# Nanobody against Hsp20 from Desulfobulbaceae: a review of the swaps

The target, Hsp20: MDERSKRILLEKGMNRMARELGRRGINPMAGAWSVPTDIFETDQEFVVCLELAGVDPTAIQVIAEETRLTVSGERKYNFPAEVRRVHQLEIERGHFEKRISLPWPIDVAAAGTEFRQGFLVITMPKQRRRVTIPVSAG

The starting nanobody: QVQLQESGGGLVQPGGSLRLSCIASGRIFSIYRMGWFRQVPGKERTFVSGIDWSPNVLYYVNSVKGRFTISRDRAKNTVYLQMNSLKPEDTAVYYCAAVLRRTRKTYWGQGTQVTVSS

This is the structural model for those sequences.
């Protein structure tokens, strides 16, 4: 099969899938989907946990700033070949971008990430407030 | 066991640009983070920007966000700091740093001078 024929078949398959997703109110070309996210704060740090199952960790971008965290990427969905009918679609797909504002500045140099079992965990120590201890004559 | 070589410093006018480079050699497979610190004489060395290898995490302090961009070239084991809209307060010696995954030990380059003045 030549390359032109492969493109035509791919376009037809994509158009069929787009029509089926449209009937169910799902647009695979839509903007960012909402990533389920937990945000924890301890005395010493913030911990952000994002549910990103099925996302290639090498395609995730994190931008960490002193009071803001931005996580972006894409979760692709490879439909089964030769789908005749779709009975239910609930899993969100496509581009995601999660912007998180933090109430205290973090020590960005000490931040760390871990991606495990589909969860991205970002640990961000707080910037320490400098404490001046009064010195008394003794 | 990790050697770092910076380049790209120099003298520029306010509003100008410079691109710093840092080439890593030696036991580079142990590195998980590289980045840039800067130091003004008489003051402590401060963090500027960093980048993790996997996942791709970019770190910026507020004083440089929007003006500096950190990036890498995996094939050359090189990290870049593109510095735009430079200000006199950016004047410092810039040091490349690399952090090892297991030991958390930090290796430093020799530093490159950046001077921003009229």
């Amino acid at each position: 099969m030549d390359e032109r024929s492969k493109r035509i078949l791919l376009e037809k398959g994509m158009n069929r899938m787009a029509r089926e997703l449209g009937r169910r109110g799902i647009n695979p070309m839509a903007g960012a989907w909402s990533v389920p996210t937990d945000i924890f704060e301890t005395d010493q740090e913030f911990v952000v946990c994002l549910e990103l199952a099925g996302v290639d960790p090498t395609a995730i971008q994190v931008i960490a700033e002193e009071t803001r965290l931005t996580v972006s990427g894409e979760r692709k969905y490879n439909f089964p070949a030769e789908v005749r009918r779709v009975h239910q679609l609930e899993i969100e797909r496509g581009h995601f971008e999660k912007r998180i504002s933090l109430p205290w500045p973090i020590d960005v140099a000490a931040a760390g990430t871990e991606f495990r079992q589909g969860f991205l965990v970002i640990t961000m120590p707080k910037q320490r407030r400098r404490v001046t201890i009064p010195v008394s004559a003794g | 066991q990790v050697q770092l070589q910076e380049s790209g410093g120099g003298l520029v006018q306010p509003g100008g640009s410079l691109r710093l480079s840092c080439i890593a050699s030696g036991r580079i497979f142990s590195i998980y983070r590289m980045g840039w610190f800067r130091q003004v004489p008489g003051k402590e060395r401060t963090f500027v920007s960093g980048i993790d290898w996997s996942p791709n995490v970019l770190y910026y302090v507020n004083s440089v966000k929007g003006r500096f961009t950190i990036s890498r070239d995996r094939a050359k084991n090189t990290v870049y700091l593109q510095m735009n809209s430079l200000k006199p307060e950016d004047t410092a010696v810039y040091y490349c740093a690399a952090v090892l995954r297991r030991t958390r030990k930090t290796y430093w380059g020799q530093g490159t001078q950046v001077t921003v003045s009229s």

Hsp20 proteins are small heat-shock chaperones, and the sequence shown may be one domain of a longer protein. Nobody made or tested any binder described here; every structure, contact and binding effect below is a computed prediction. Nanobody positions are counted straight along the chain, not by an antibody numbering scheme.

## The site

The nanobody sat on two stretches of the target: the strand I60 to A64 with the loop residues E65 and E66 after it, and the segment V108 to T113. The second CDR ran along the strand, where binder residues N56, L58 and Y60 paired backbone to backbone with target V62 and A64. Binder V57 and Y59 made nonpolar contacts, V57 with V62 and T113, Y59 with A64, V108 and A111.

From the first CDR, the side chain of binder R33 hydrogen-bonded to the backbone of target A109 and A111. The framework added F47 against V108 and A109, N62 beside E66, and K65 in a salt bridge with E65. Each mutant below was compared with the parent sequence, meaning the best design up to that point.

## N56Y with L58I

Relative to the parent sequence, N56Y with L58I probably binds far worse, and neither swap was kept. In the parent, binder N56 hydrogen-bonded to target Q61 and paired with V62 through its backbone; L58 paired with V62 and A64 and rested its side chain on I63. The mutant had no reliably placed interface. The bulk of tyrosine at 56 may have been hard to fit, but the two swaps came together and can't be separated.

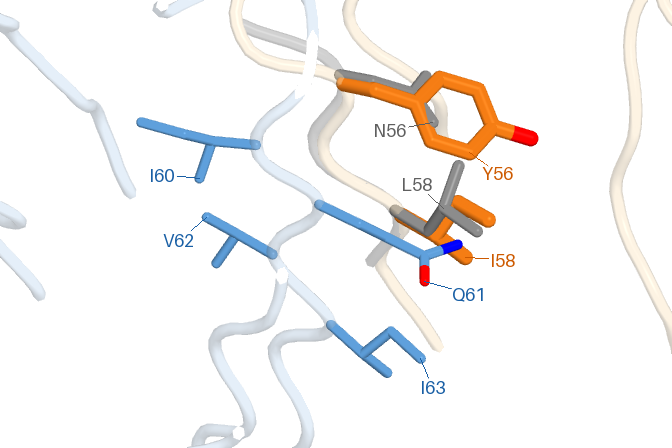
N56Y and L58I on the binder, near target I60, Q61, V62 and I63, with old side chains gray, new ones orange and target residues blue. The close-ups each come from a single predicted structure, whose polar contacts are dashed; only those that persist from model to model count as bonds in the text.

## R33I

Owing to R33I, the complex is predicted to weaken greatly, so the parent stayed in place. Binder R33 used its side chain to hydrogen-bond to the backbone of target A109 and A111. Isoleucine is nonpolar and can't replace those bonds, which probably explains the loss. The model could not place the mutant with confidence.

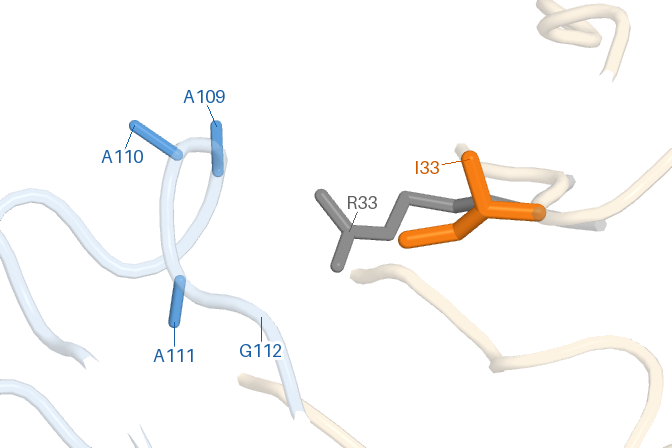
R33I laid onto the parent's pose, near target A109, A110, A111 and G112.

## M34V with S54N

M34V with S54N — predicted call: better. Both swaps were carried forward. Binder M34 had no steady contact with the target, and neither did V34. S54, in the second CDR, also had none, while N54 came just within reach of target T58. Asparagine's longer polar side chain may have helped there, but the contact was slight, and the gain can't be assigned to either swap.

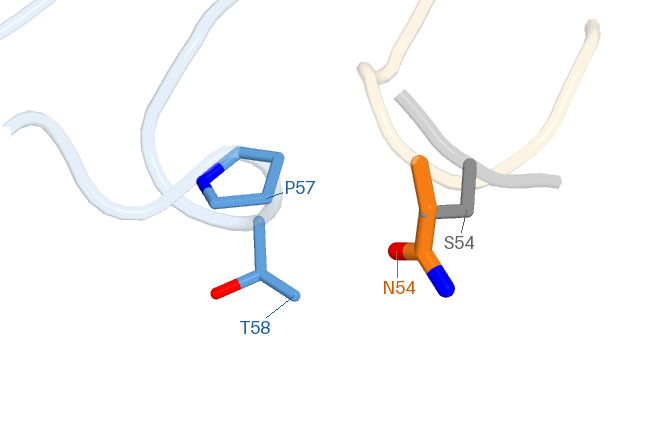
S54N on the binder, near target P57 and T58.

## V99K

Relative to the parent sequence, V99K probably binds about the same, and the parent was retained. Position 99 lies in the binder's third CDR. Neither the valine nor the lysine held a steady contact with the target, which fits the flat result: even a new positive charge had little to act on.

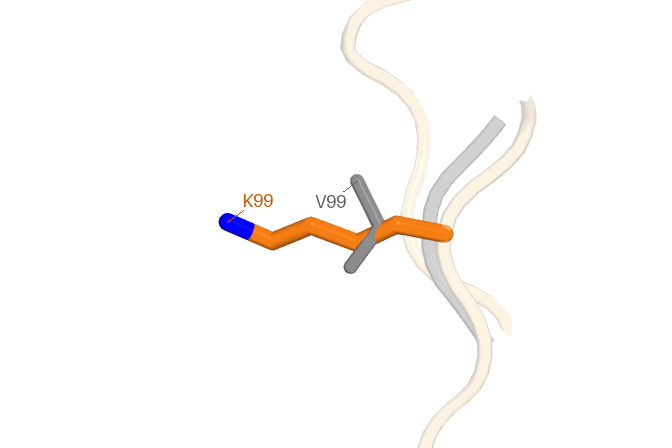
V99K in the third CDR, with no target residue close enough to be drawn.

## P55A with L58N

Owing to P55A with L58N, the complex is predicted to weaken severely, and both swaps were dropped. By this point binder P55 was resting against target I60, while L58 still paired with V62 and A64 and covered I63. Both swaps cut back nonpolar surface, and N58 put a polar group where leucine had met an isoleucine. That is a plausible cause, though the mutant had no trustworthy pose and the pair leaves the blame shared.

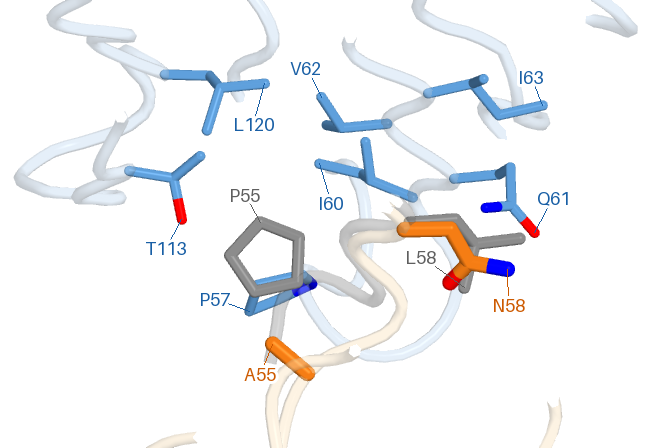
P55A and L58N on the binder, near target P57, I60, V62 and I63.

## R33E with P55L

R33E with P55L — predicted call: far worse. The parent was kept. Glutamate at 33 held no steady contact, so the bonds from R33 to the backbone of target A109 and A111 were gone. At 55, the contact moved from I60 to P57. Binder N56 gained a contact with Q61 but lost its backbone pairing with I60. Reversing the charge at 33 is the likelier source of trouble, although this mutant alone could not prove it.

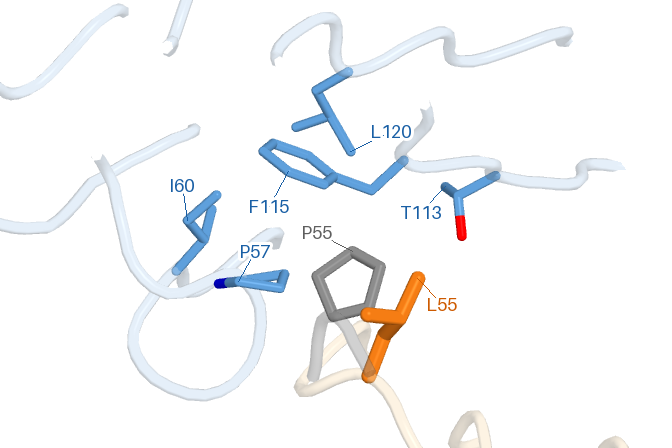
P55L, from the mutant that also carried R33E, near target P57, I60 and T113.

## Y32S

Relative to the parent sequence, Y32S probably binds far worse, so Y32 was retained. Neither the tyrosine nor the serine had a steady contact with the target, yet the whole pose shifted. Binder F37 reached A109, D52 hydrogen-bonded to T113, and Y59 met V62; in exchange, P55 lost I60 and N56 lost its backbone pairing with I60 and V62. Losing a large aromatic ring may have unsettled the binder's own surface, but the contacts don't show how.

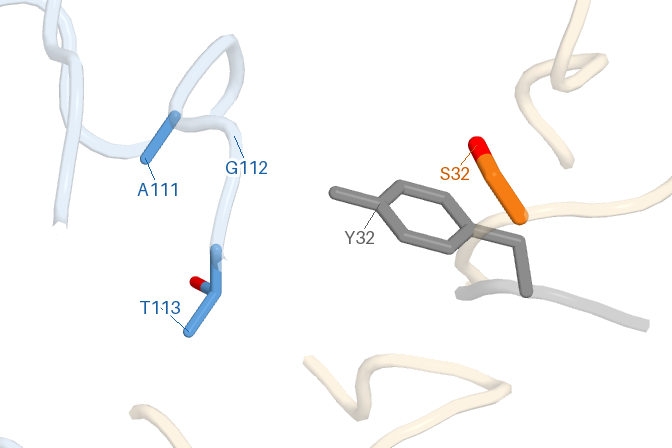
Y32S in the first CDR, near target A111, G112 and T113.

## R33V

Owing to R33V, the complex is predicted to weaken heavily, and the swap was not kept. Valine, like isoleucine, has no polar group with which to replace the arginine's hydrogen bonds to the backbone of target A109 and A111. No dependable pose came out of the model.

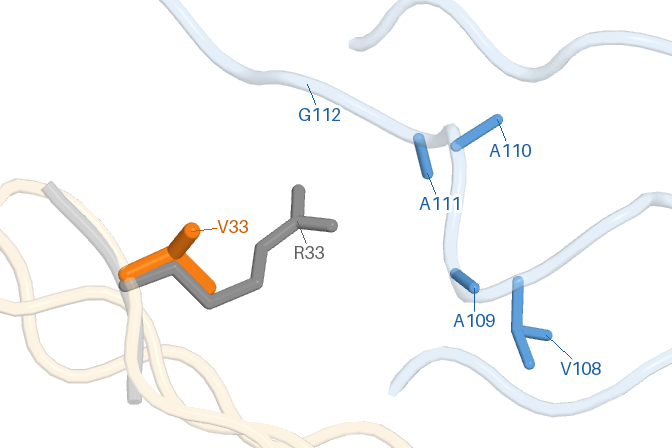
R33V laid onto the parent's pose, near target V108, A109, A110 and A111.

## Y59T

Y59T — predicted call: far worse. The parent held. The ring of binder Y59 lay across target A64, V108 and A111, touching both halves of the site. Threonine is much smaller and has no ring, so it probably left that surface uncovered. The mutant's interface could not be placed reliably.

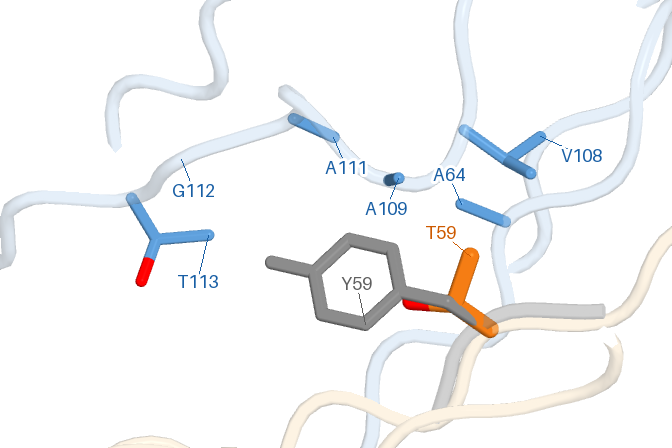
Y59T in the second CDR, near target A64, V108 and A111.

## Y32D with N56G

Relative to the parent sequence, Y32D with N56G probably binds far worse, and neither went forward. Binder Y32 still had no steady contact, whereas N56 paired with the backbone of target I60 and V62 and hydrogen-bonded to Q61. Glycine has no side chain to hold Q61, and aspartate replaced an aromatic ring with a charge. Either could have done the damage; with no confident placement, the contacts can't say which.

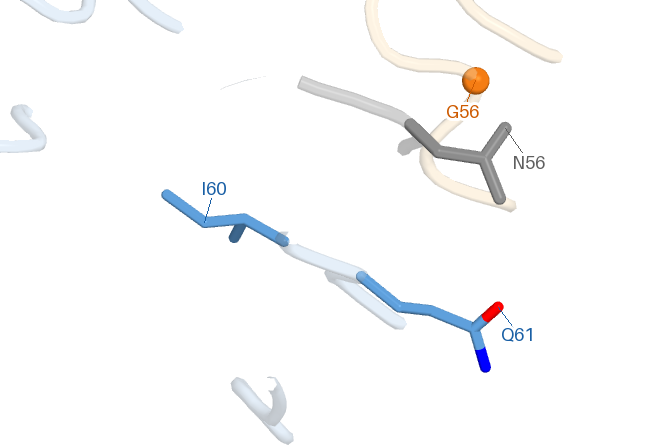
N56G, from the mutant that also carried Y32D, laid onto the parent's pose near target I60 and Q61.

## P55L

Owing to P55L, the complex is predicted to strengthen, and the leucine became part of the parent sequence. Binder P55 had touched target I60; L55 lay against P57 instead. N56 picked up a side-chain contact with Q61 and gave up its backbone pairing with I60. Leucine's larger, more flexible nonpolar side chain probably suits this greasy patch. The result also clarifies R33E with P55L: that mutant differed from this one only by R33E, so the glutamate accounts for its poor prediction.

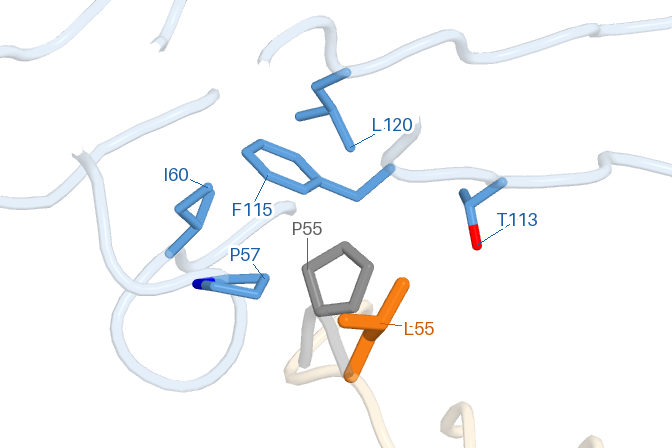
P55L on its own, near target P57, I60 and T113.

## V57I with Y59N

V57I with Y59N — predicted call: far worse. Both were discarded. Binder V57 sat against target V62 and T113, and Y59 against A64, V108 and A111. V57I is a modest change in size, while Y59N removes an aromatic ring from a nonpolar surface, so the asparagine is the likelier culprit. That remains a guess, since the swaps were made together and no clear pose resulted.

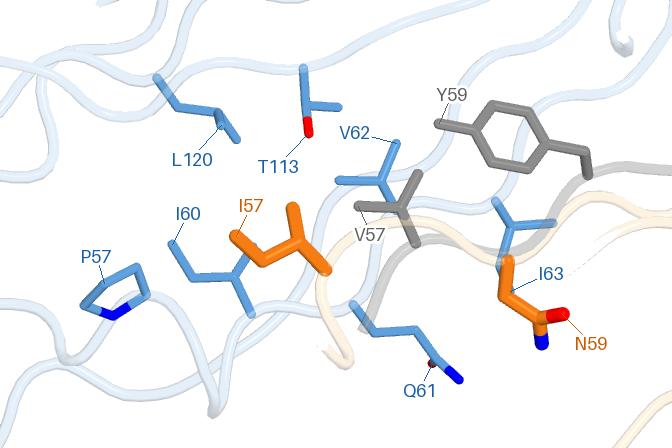
V57I and Y59N on the binder, near target V62, I63 and T113.

## R33L

Relative to the parent sequence, R33L probably binds far worse, and the arginine stayed. Leucine offers nonpolar bulk but nothing to hydrogen-bond with the backbone of target A109 and A111. Once more, the model had no settled position for the mutant.

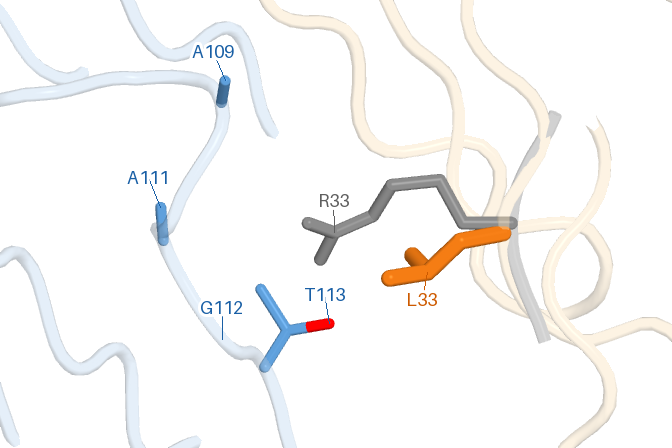
R33L laid onto the parent's pose, near target A109, A111 and G112.

## R33S

Owing to R33S, the complex is predicted to weaken drastically, so the parent was left unchanged. Serine is polar, but it made no steady contact, probably because it is too short to take over from arginine at A109 and A111. Binder L55 gained a contact with T113, while the backbone hydrogen bond from N62 to E66 was lost.

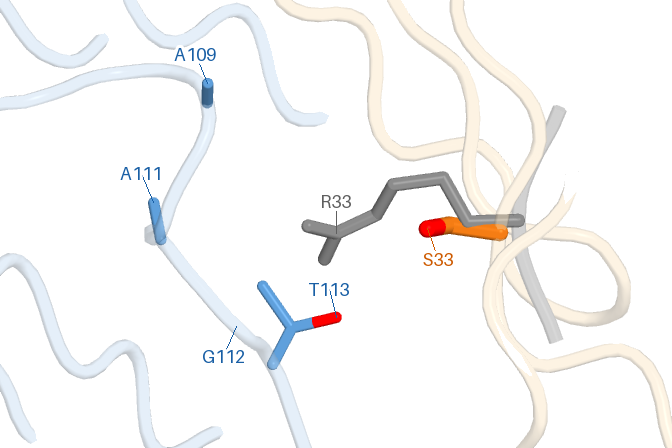
R33S in the first CDR, near target A109, A111 and T113.

## D52T with Y59I

D52T with Y59I — predicted call: far worse. Neither swap was kept. In the parent, binder D52 now hydrogen-bonded to target T113, and Y59 covered A64, V108 and A111. The mutant lost a negative charge at 52 and an aromatic ring at 59. Isoleucine is nonpolar but can't spread over the surface as a ring does, which may have mattered; the pairing, and the lack of a credible pose, keep that uncertain.

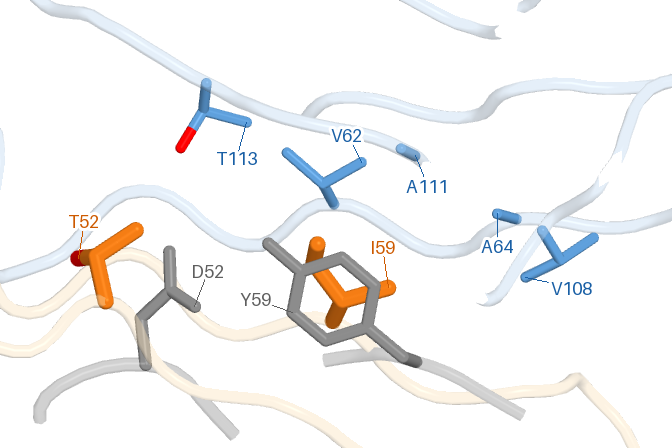
D52T and Y59I on the binder, near target A64, V108, A111 and T113.

## R33G with L55S

Relative to the parent sequence, R33G with L55S probably binds far worse, and both were rejected. Glycine removed the side chain that had bonded to the backbone of target A109 and A111, and serine replaced the nonpolar leucine that had met P57. The first loss alone could be enough, judging by the other swaps at 33, but this mutant doesn't isolate it. Its interface was not placed with confidence.

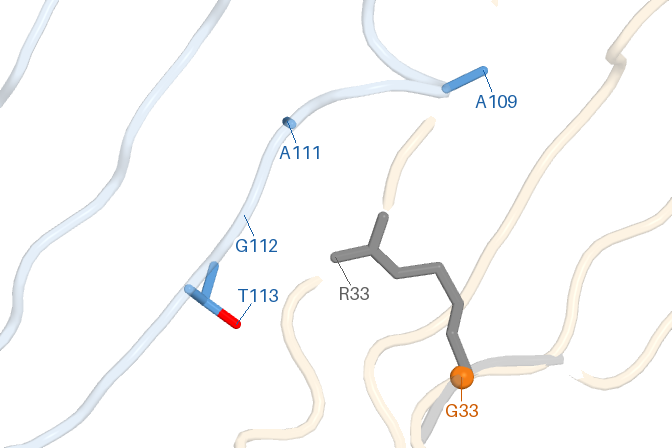
R33G, from the mutant that also carried L55S, laid onto the parent's pose near target A109, A111 and G112.

## Y32Q with Y59F

Owing to Y32Q with Y59F, the complex is predicted to weaken very substantially, and the parent was preserved. The side chain of binder Y32 now hydrogen-bonded to the backbone of target T113; Q32 only grazed G112 and T113. F59 kept a ring but touched V62, V108 and T113, no longer A64 or A111. The pose shifted, with new contacts from F37 and L55, while N56 lost Q61 and its pairing with V62, and V57 lost V62. Glutamine's missing ring may have contributed, but the cause can't be pinned to one swap.

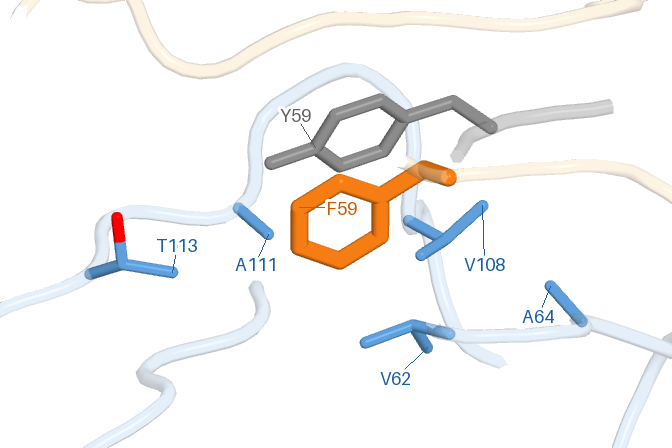
Y59F, from the mutant that also carried Y32Q, near target V62, A64, V108 and A111.

## D52E

D52E — predicted call: better. The glutamate was carried forward. Binder D52 had hydrogen-bonded to target T113; E52 kept that bond and added one to the backbone of T113. Glutamate has the same charge as aspartate with a slightly longer side chain, and that extra reach probably explains the gain.

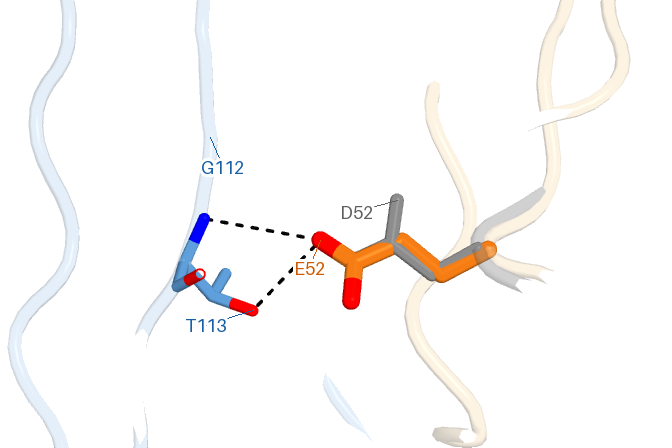
D52E in the second CDR, near target G112 and T113.

## The final design

The best design overall carried M34V, D52E, S54N and P55L, and it was predicted to bind far better than the starting nanobody.

The final nanobody: QVQLQESGGGLVQPGGSLRLSCIASGRIFSIYRVGWFRQVPGKERTFVSGIEWNLNVLYYVNSVKGRFTISRDRAKNTVYLQMNSLKPEDTAVYYCAAVLRRTRKTYWGQGTQVTVSS

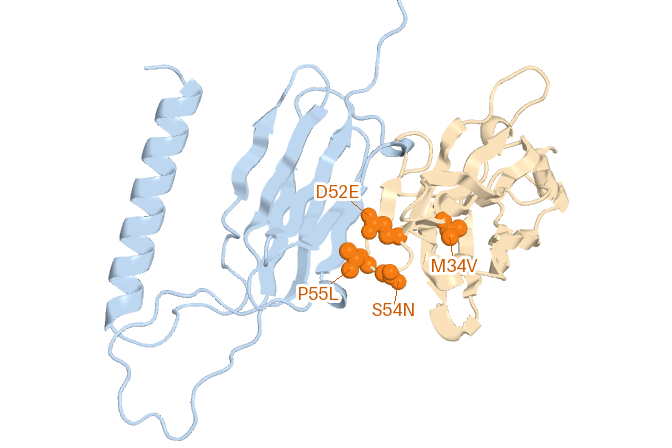
The whole final complex, with the target in pale blue, the binder in pale orange, and the side chains that differ from the start as orange spheres.

## What this target wants from a binder

The predictions favor, above all, an arginine at binder position 33. Its side chain bonds to the backbone of target A109 and A111, and every replacement tried there, whether nonpolar, small or acidic, was predicted to be far worse. The aromatic residues come next. Tyrosine at 59 covers A64 and A111, and threonine alone was predicted to be very costly; asparagine, isoleucine and phenylalanine fared as badly, but always beside another swap. Tyrosine at 32 also looks worth keeping, since serine alone was predicted to be far worse.

Opposite T113, position 52 favors an acidic side chain, with glutamate preferred to aspartate. Position 55 favors leucine against P57 and T58; the smaller alanine and serine appeared only in poor pairs. Along the strand, N56 and L58 pair with V62 and A64, and changes there are best avoided, though none was tried alone. The same caution applies to V57.

Asparagine at 54 and valine at 34 came as a pair, so their separate worth is unknown. Position 99 seems free to vary, at least to lysine. F47, Y60, N62 and K65 were never changed; their contacts, including the K65 salt bridge with E65, argue for leaving them alone, although K65 also lies near the like charge of target R68.